Biochemist: The target's only tryptophan lies in a strand at the site we are considering. The target is a DUF4242 domain-containing protein from an Alphaproteobacteria bacterium, and the binder is a nanobody, numbered sequentially along its chain.

Target: MHLTEKAITENFDLLFYLEGKNAAGEAIWCYVTVPPDEVEVFLEQSAQPGFRPAEFADIVASGTGEPTDQEKDRLEDELGLERGVL

Starting nanobody: QVQLQESGGGLVQAGGSLRLSCTVSGRTDNLIGLGWFRQAAGKGREFVAAMNWVLEDTYHTDSVKGRFTISKDSAKNTMYLQMNSLKPEDTAVYYCAHDKRLRKIISEDSFDNWGQGTQVTVSS

Backbone model:
């Protein structure tokens, strides 16, 4: 999975964007939040084969293809981010 | 809102198998975490298995690992719990539940929508 740091939420968790493919070769994406004191472990584990995001982070949104503007807007509202940050 | 309906429960002999189904209806465009919980008579509700709907990662409690398999059919908006090698201690009401996010610490408190439950009874 490819991982990008995106934001800090109103609760001071870090928000990461992850993308990859499912078994059918479909593009998949998710956004996860990680508490600041767990970020180092999360990043170390995200580089390992067989990485499973929900073992180390809270999945707060996911889907196939690419996230839509509506999905990003909803997530921005839920996490207390400024509109358009994602 | 998401609505959840379990089916497939019943009476089975120890060592037997059952497959539970959870049909999801309503607002299904935001499915993230779906899970199975169970409650034995006189006990609290405990986690059995869960999956992320899109990523398809699966998680099982230790006591069912290797015996129970969670899966889905996306075309039918249905999650399954295949229960093999059933034991009398698996006797419980089984619930499916939905969580708007799949938290790394899986507990009933994080799930916000629940089905009505289906009884599984395993006789010795």
């Amino acid at each position: 999975m490819h991982l990008t740091e995106k934001a800090i939420t109103e609760n001071f968790d870090l928000l990461f964007y992850l993308e990859g493919k499912n078994a059918a070769g479909e593009a998949i994406w998710c956004y996860v939040t990680v508490p600041p004191d767990e970020v180092e472990v999360f990043l170390e584990q995200s580089a390992q084969p067989g990485f499973r995001p929900a073992e180390f982070a809270d999945i707060v949104a996911s889907g196939t293809g690419e996230p839509t503007d509506q999905e990003k807007d909803r997530l921005e509202d839920e996490l207390g981010l400024e509109r358009g940050v994602l | 809102q998401v609505q959840l309906q379990e089916s497939g429960g019943g009476l089975v002999q120890a060592g037997g198998s059952l497959r539970l189904s959870c049909t999801v209806s309503g607002r299904t465009d935001n499915l993230i975490g779906l899970g199975w919980f169970r409650q034995a008579a006189g006990k609290g509700r405990e986690f059995v298995a869960a999956m992320n709907w899109v990523l398809e990662d699966t998680y099982h409690t230790d006591s069912v690992k290797g015996r129970f398999t969670i899966s889905k059919d996306s075309a039918k908006n249905t999650m399954y719990l295949q229960m093999n090698s059933l034991k009398p201690e698996d006797t419980a009401v089984y619930y499916c539940a939905h969580d708007k996010r799949l938290r790394k610490i899986i507990s009933e408190d994080s799930f916000d929508n629940w089905g009505q439950g289906t009884q599984v009874t395993v006789s010795s």

Structural biologist: Every structure and outcome here is a computed prediction, and real binding may differ. The starting nanobody has no reliable pose on the target.

Biochemist: What does the replacement V54A, in CDR2, do to binding?

Structural biologist: It enhances predicted binding and gives us the current lead. A pose emerges in which binder A54 rests against target G63 and hydrogen-bonds through its backbone to target N22. The smaller side chain probably lets the loop approach the strand.

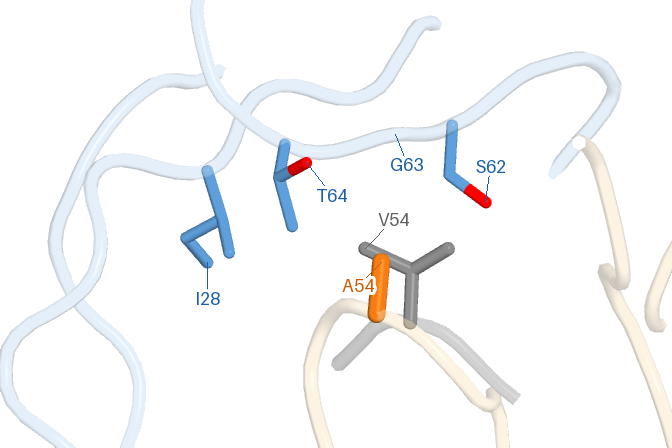
V54A beside target S62, G63 and T64, with the old side chain gray, the new one orange and target residues blue. In every panel, a dashed line is a polar contact in that particular model; the description keeps to bonds found in a majority of the models.

Biochemist: How would you classify A54Y/D57F, both in CDR2?

Structural biologist: As affinity-reducing in the prediction. Binder Y54 spreads over target S62, G63 and T64 but loses the bond to N22, while binder F57 adds target M1 and P53 to the existing R52 contact. Binder N52 and L55 lose packing, so the rings may displace the loop, though neither can be blamed alone.

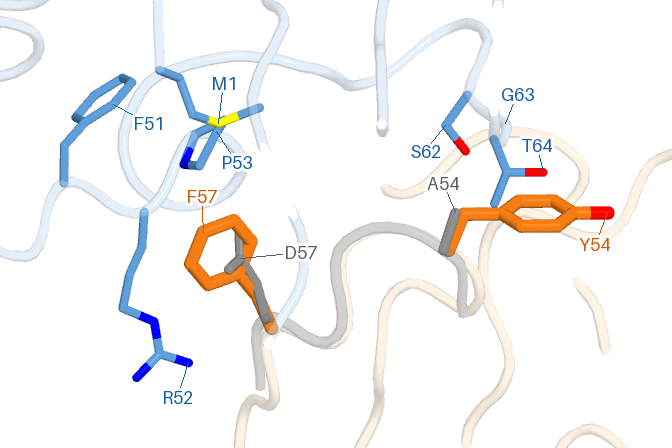
A54Y/D57F with target M1, R52, P53, S62, G63 and T64.

Biochemist: Does R103Y, in CDR3, outperform the current lead?

Structural biologist: No, it is predicted to underperform. Both side chains lie against target D58, but binder N52 loses contact with target I59. A positive charge may suit that acidic neighbor better.

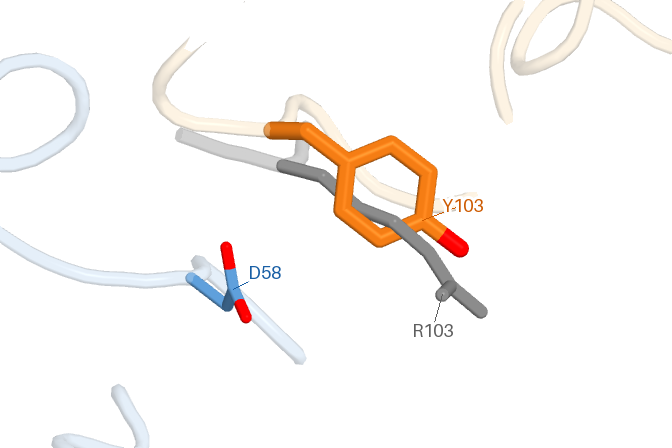
R103Y next to target D58.

Biochemist: What is the effect of A54Q?

Structural biologist: It severely impairs predicted binding. Alanine's contacts with target N22 and G63 give way to no dependable pose at all. As valine also lacks one, space here seems tight.

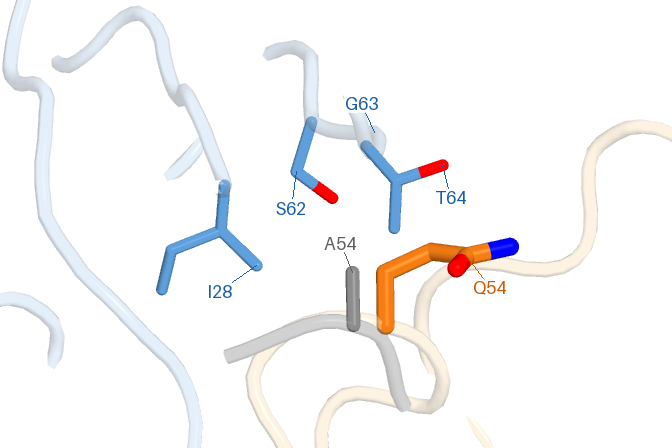
A54Q with target I28, S62, G63 and T64.

Biochemist: Where does R101K, in CDR3, fall?

Structural biologist: It is predicted to be neutral, so arginine stays. Either long, positive side chain leans on target V60, and they appear interchangeable.

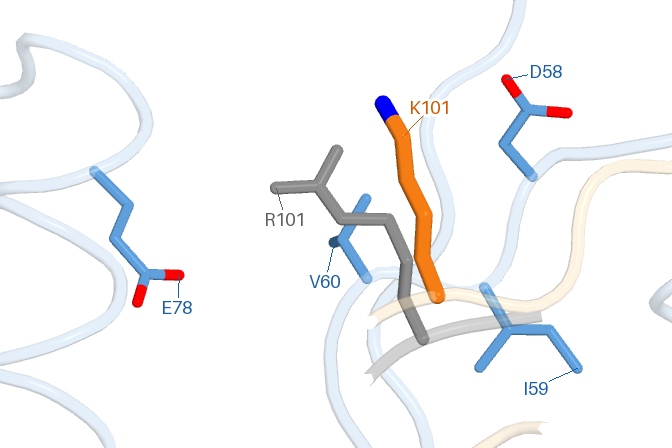
R101K near target D58, I59 and V60.

Biochemist: Does I32V/Y59K, spanning CDR1 and CDR2, beat the current lead?

Structural biologist: Yes, by a large predicted margin, and both replacements carry forward. Binder I32 only grazes target S62, whereas V32 packs against target I59. Binder K59 gives up tyrosine's contacts with target R52 and E55, keeping the packing and backbone hydrogen bond with target A54.

Nearby, binder D57 gains a salt bridge to target R52 and a bond to target A54's backbone. Binder A54 reaches target S62, and an unfavorable approach between binder E56 and target E26 disappears. The two replacements' contributions cannot be separated.

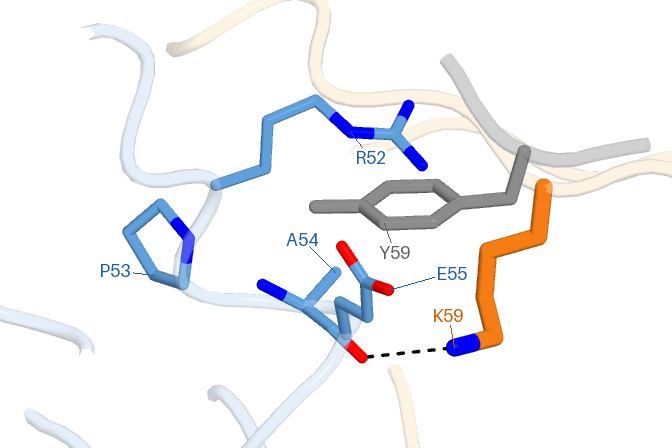
Y59K with target R52, A54 and E55.

Biochemist: How does N30L, in CDR1, affect binding?

Structural biologist: It impairs binding in the model. Asparagine packs against target R74 and hydrogen-bonds to it. Leucine's side chain cannot make that bond and hardly reaches R74, which likely explains the loss.

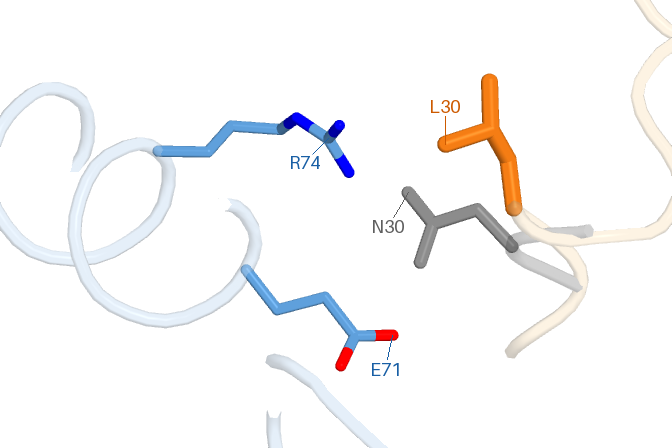
N30L near target E71 and R74.

Biochemist: How do you class L102Y, in CDR3?

Structural biologist: As affinity-enhancing by prediction, and it becomes the current lead. The backbone hydrogen bond with target I59 persists, and the ring adds packing on target A54 and I59. Covering that nonpolar patch apparently outweighs binder D57 losing its packing and its bond to target A54.

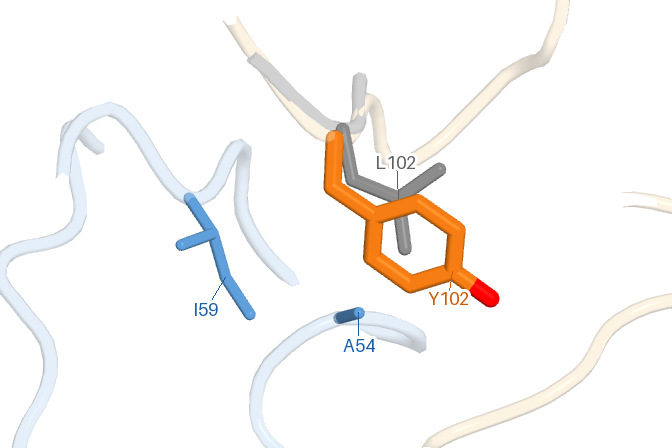
L102Y with target A54 and I59.

Biochemist: Is D57V better than the current lead?

Structural biologist: No, its predicted binding is weaker. Aspartate pairs with the positive charge of target R52, while uncharged valine merely brushes target A54.

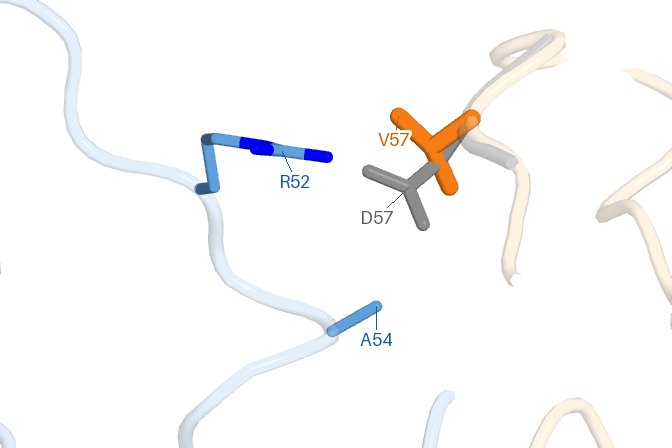
D57V beside target R52 and A54.

Biochemist: And what does D57N do?

Structural biologist: It sharply impairs predicted binding. Asparagine has aspartate's shape without its charge, and the salt bridge to target R52 dwindles to a faint contact. Binder L55, K59 and K104 also lose packing. Together with valine, this suggests that the charge matters.

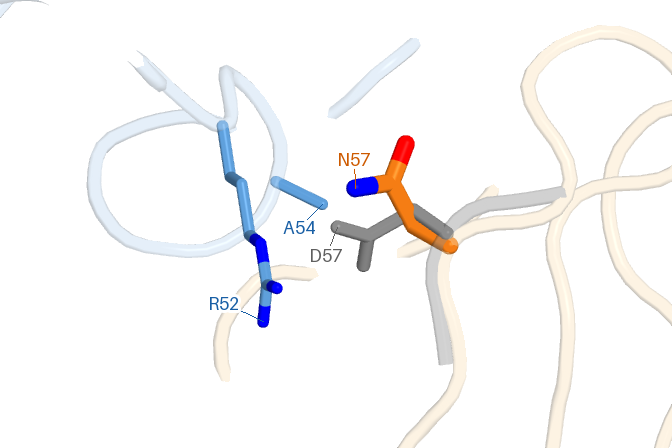
D57N beside target R52 and A54.

Biochemist: Which category fits Y102V?

Structural biologist: Strongly affinity-reducing, as modelled. Valine keeps the backbone bond and packing with target I59 but no longer reaches target A54. The salt bridge from binder D57 breaks, and binder E56 nears the like-charged target E26, so the ring may help position CDR2.

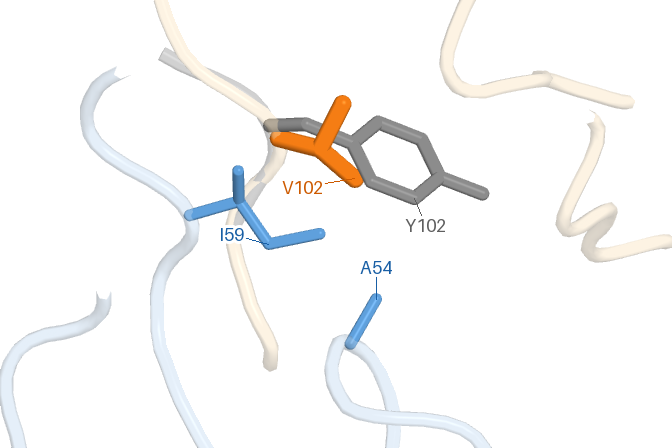
Y102V with target A54 and I59.

Biochemist: Does L31Y/K59N, in CDR1 and CDR2, surpass the current lead?

Structural biologist: No, it is expected to bind less well. Binder position 31 only skims target S62 either way. Binder N59 loses lysine's hydrogen bond and packing with target A54, and binder L55 leaves target I28. Asparagine may be too short, but this pair does not isolate it.

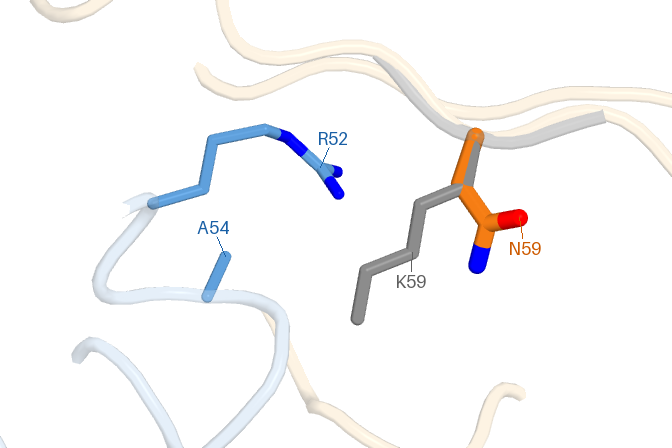
K59N near target R52 and A54.

Biochemist: What happens with N52H/K59Y, both in CDR2?

Structural biologist: Predicted binding is greatly impaired. Binder H52 preserves asparagine's packing on target I59 and hydrogen bond to target S62. Binder Y59 lies across target R52, A54 and E55 but lacks lysine's bond to that alanine's backbone. Binder A54 and E56 engage target N22, with E56 again close to target E26. The loop seems to shift, and either replacement could be responsible.

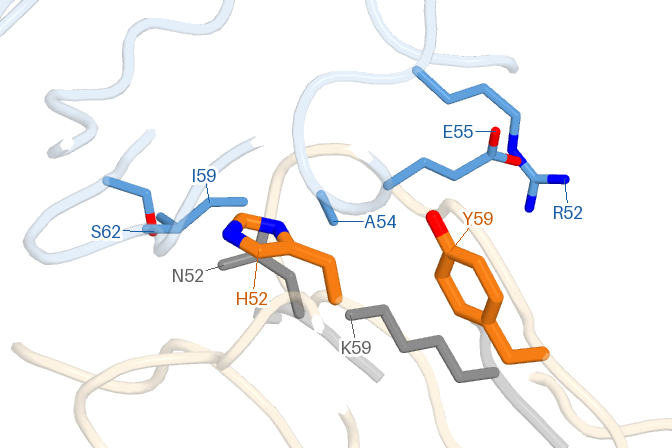
N52H/K59Y with target R52, A54, E55, I59 and S62.

Biochemist: How would you classify Y102I?

Structural biologist: As markedly affinity-reducing in the prediction. The backbone bond to target I59 survives, but the packing on target A54 and I59 goes. Binder D57 loses its salt bridge, and binder A54 leaves target S62. Being hydrophobic is apparently not enough here.

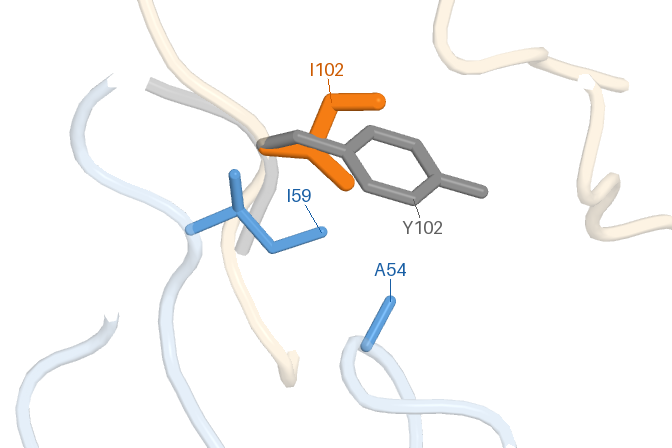
Y102I with target A54 and I59.

Biochemist: Does K104W, in CDR3, outperform the current lead?

Structural biologist: No, it falls far short in the model. Lysine forms a salt bridge with target E38, runs along target E55, F56 and A57, and bonds through its backbone to target D58. Tryptophan retains only the E55 contact, probably because it is too bulky to lie along this stretch.

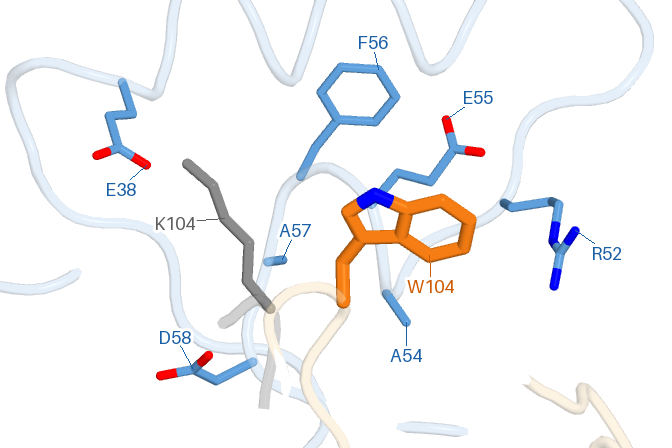
K104W with target E38, E55, F56, A57 and D58.

Biochemist: What does K104R do to binding?

Structural biologist: It leaves predicted binding essentially unchanged, and lysine stays. Arginine keeps the contacts with target E55 and F56 and the backbone bond to D58, but loses A57 and the E38 salt bridge. That particular bridge therefore seems dispensable.

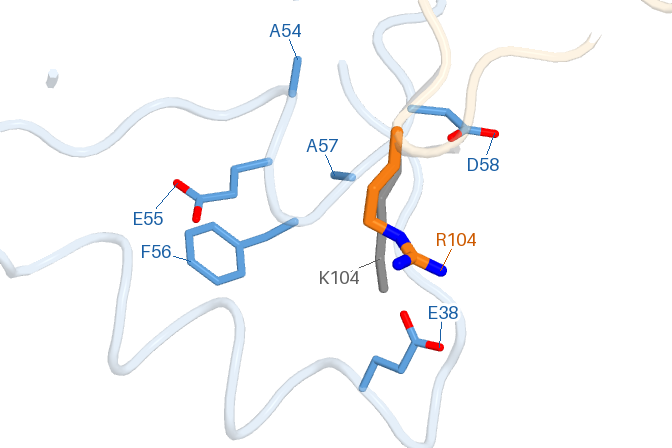
K104R with target E38, E55, F56, A57 and D58.

Biochemist: Where does Y102R belong?

Structural biologist: It is predicted to be heavily affinity-reducing. Arginine touches target A54 and I59 and keeps the backbone bond, just as tyrosine does, so its own contacts do not explain the drop. However, binder D57 loses its salt bridge and binder K59 leaves target A54. Perhaps the added charge unsettles CDR2.

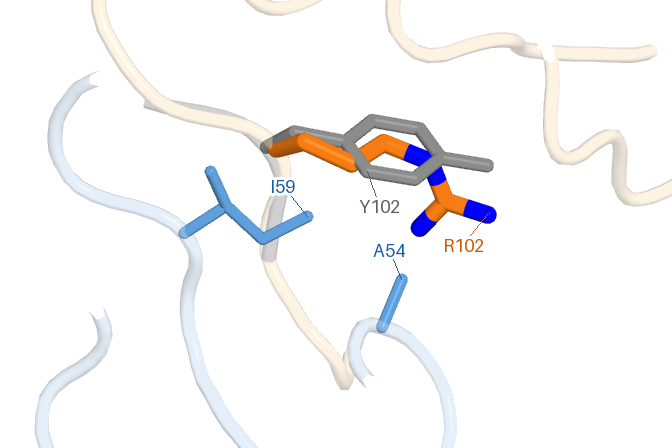
Y102R with target A54 and I59.

Biochemist: Does K104L improve on the current lead?

Structural biologist: No, it is predicted to underperform. Leucine loses target E38 and A57 while keeping E55, F56 and the backbone bond to D58. Arginine does the same without penalty, which suggests that positive charge helps in these acidic surroundings even without a direct bridge.

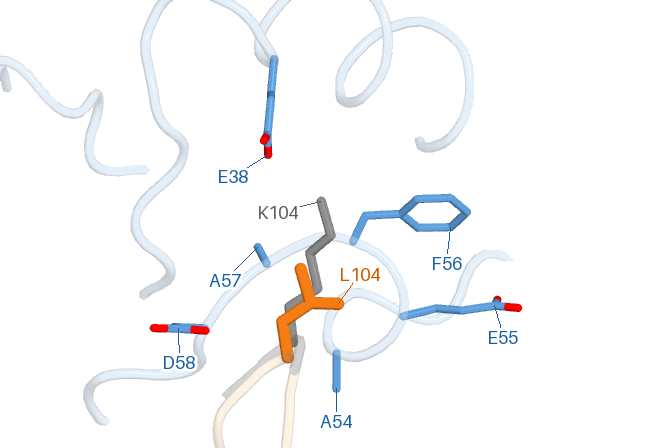
K104L with target E38, E55, F56, A57 and D58.

Biochemist: Which design is best overall?

Structural biologist: The one carrying I32V/V54A/Y59K/L102Y. Its predicted binding is far better than the starting nanobody's, and its interface is modelled with confidence.

Final nanobody: QVQLQESGGGLVQAGGSLRLSCTVSGRTDNLVGLGWFRQAAGKGREFVAAMNWALEDTKHTDSVKGRFTISKDSAKNTMYLQMNSLKPEDTAVYYCAHDKRYRKIISEDSFDNWGQGTQVTVSS

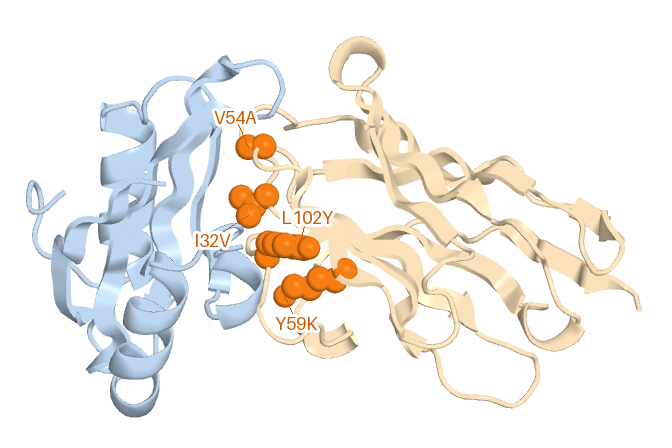
The final complex, with the target pale blue, the binder pale orange and side chains that differ from the start as orange spheres.

Biochemist: So what does this target want from a binder?

Structural biologist: The predictions favor an interface carried by CDR2 and CDR3. In CDR3, they favor tyrosine at 102, covering target A54 and I59 while its backbone pairs with I59, and a long, positive side chain at 104, along target E55 and F56. Binder 101 accepts arginine or lysine against target V60, and 103 prefers arginine to tyrosine beside target D58.

In CDR2, they favor a small residue at 54 against target S62 and G63, and a negative charge at 57 facing target R52. Binder N52 bonds to target S62, L55 rests on target I28 and C30, and T58's backbone bonds to target R52, though none is varied alone. Binder K59 and V32 are supported only as a pair.

The modelled results argue against bulk at binder position 54, uncharged residues at 57, aliphatic residues or arginine at 102, and hydrophobic residues at 30 or 104.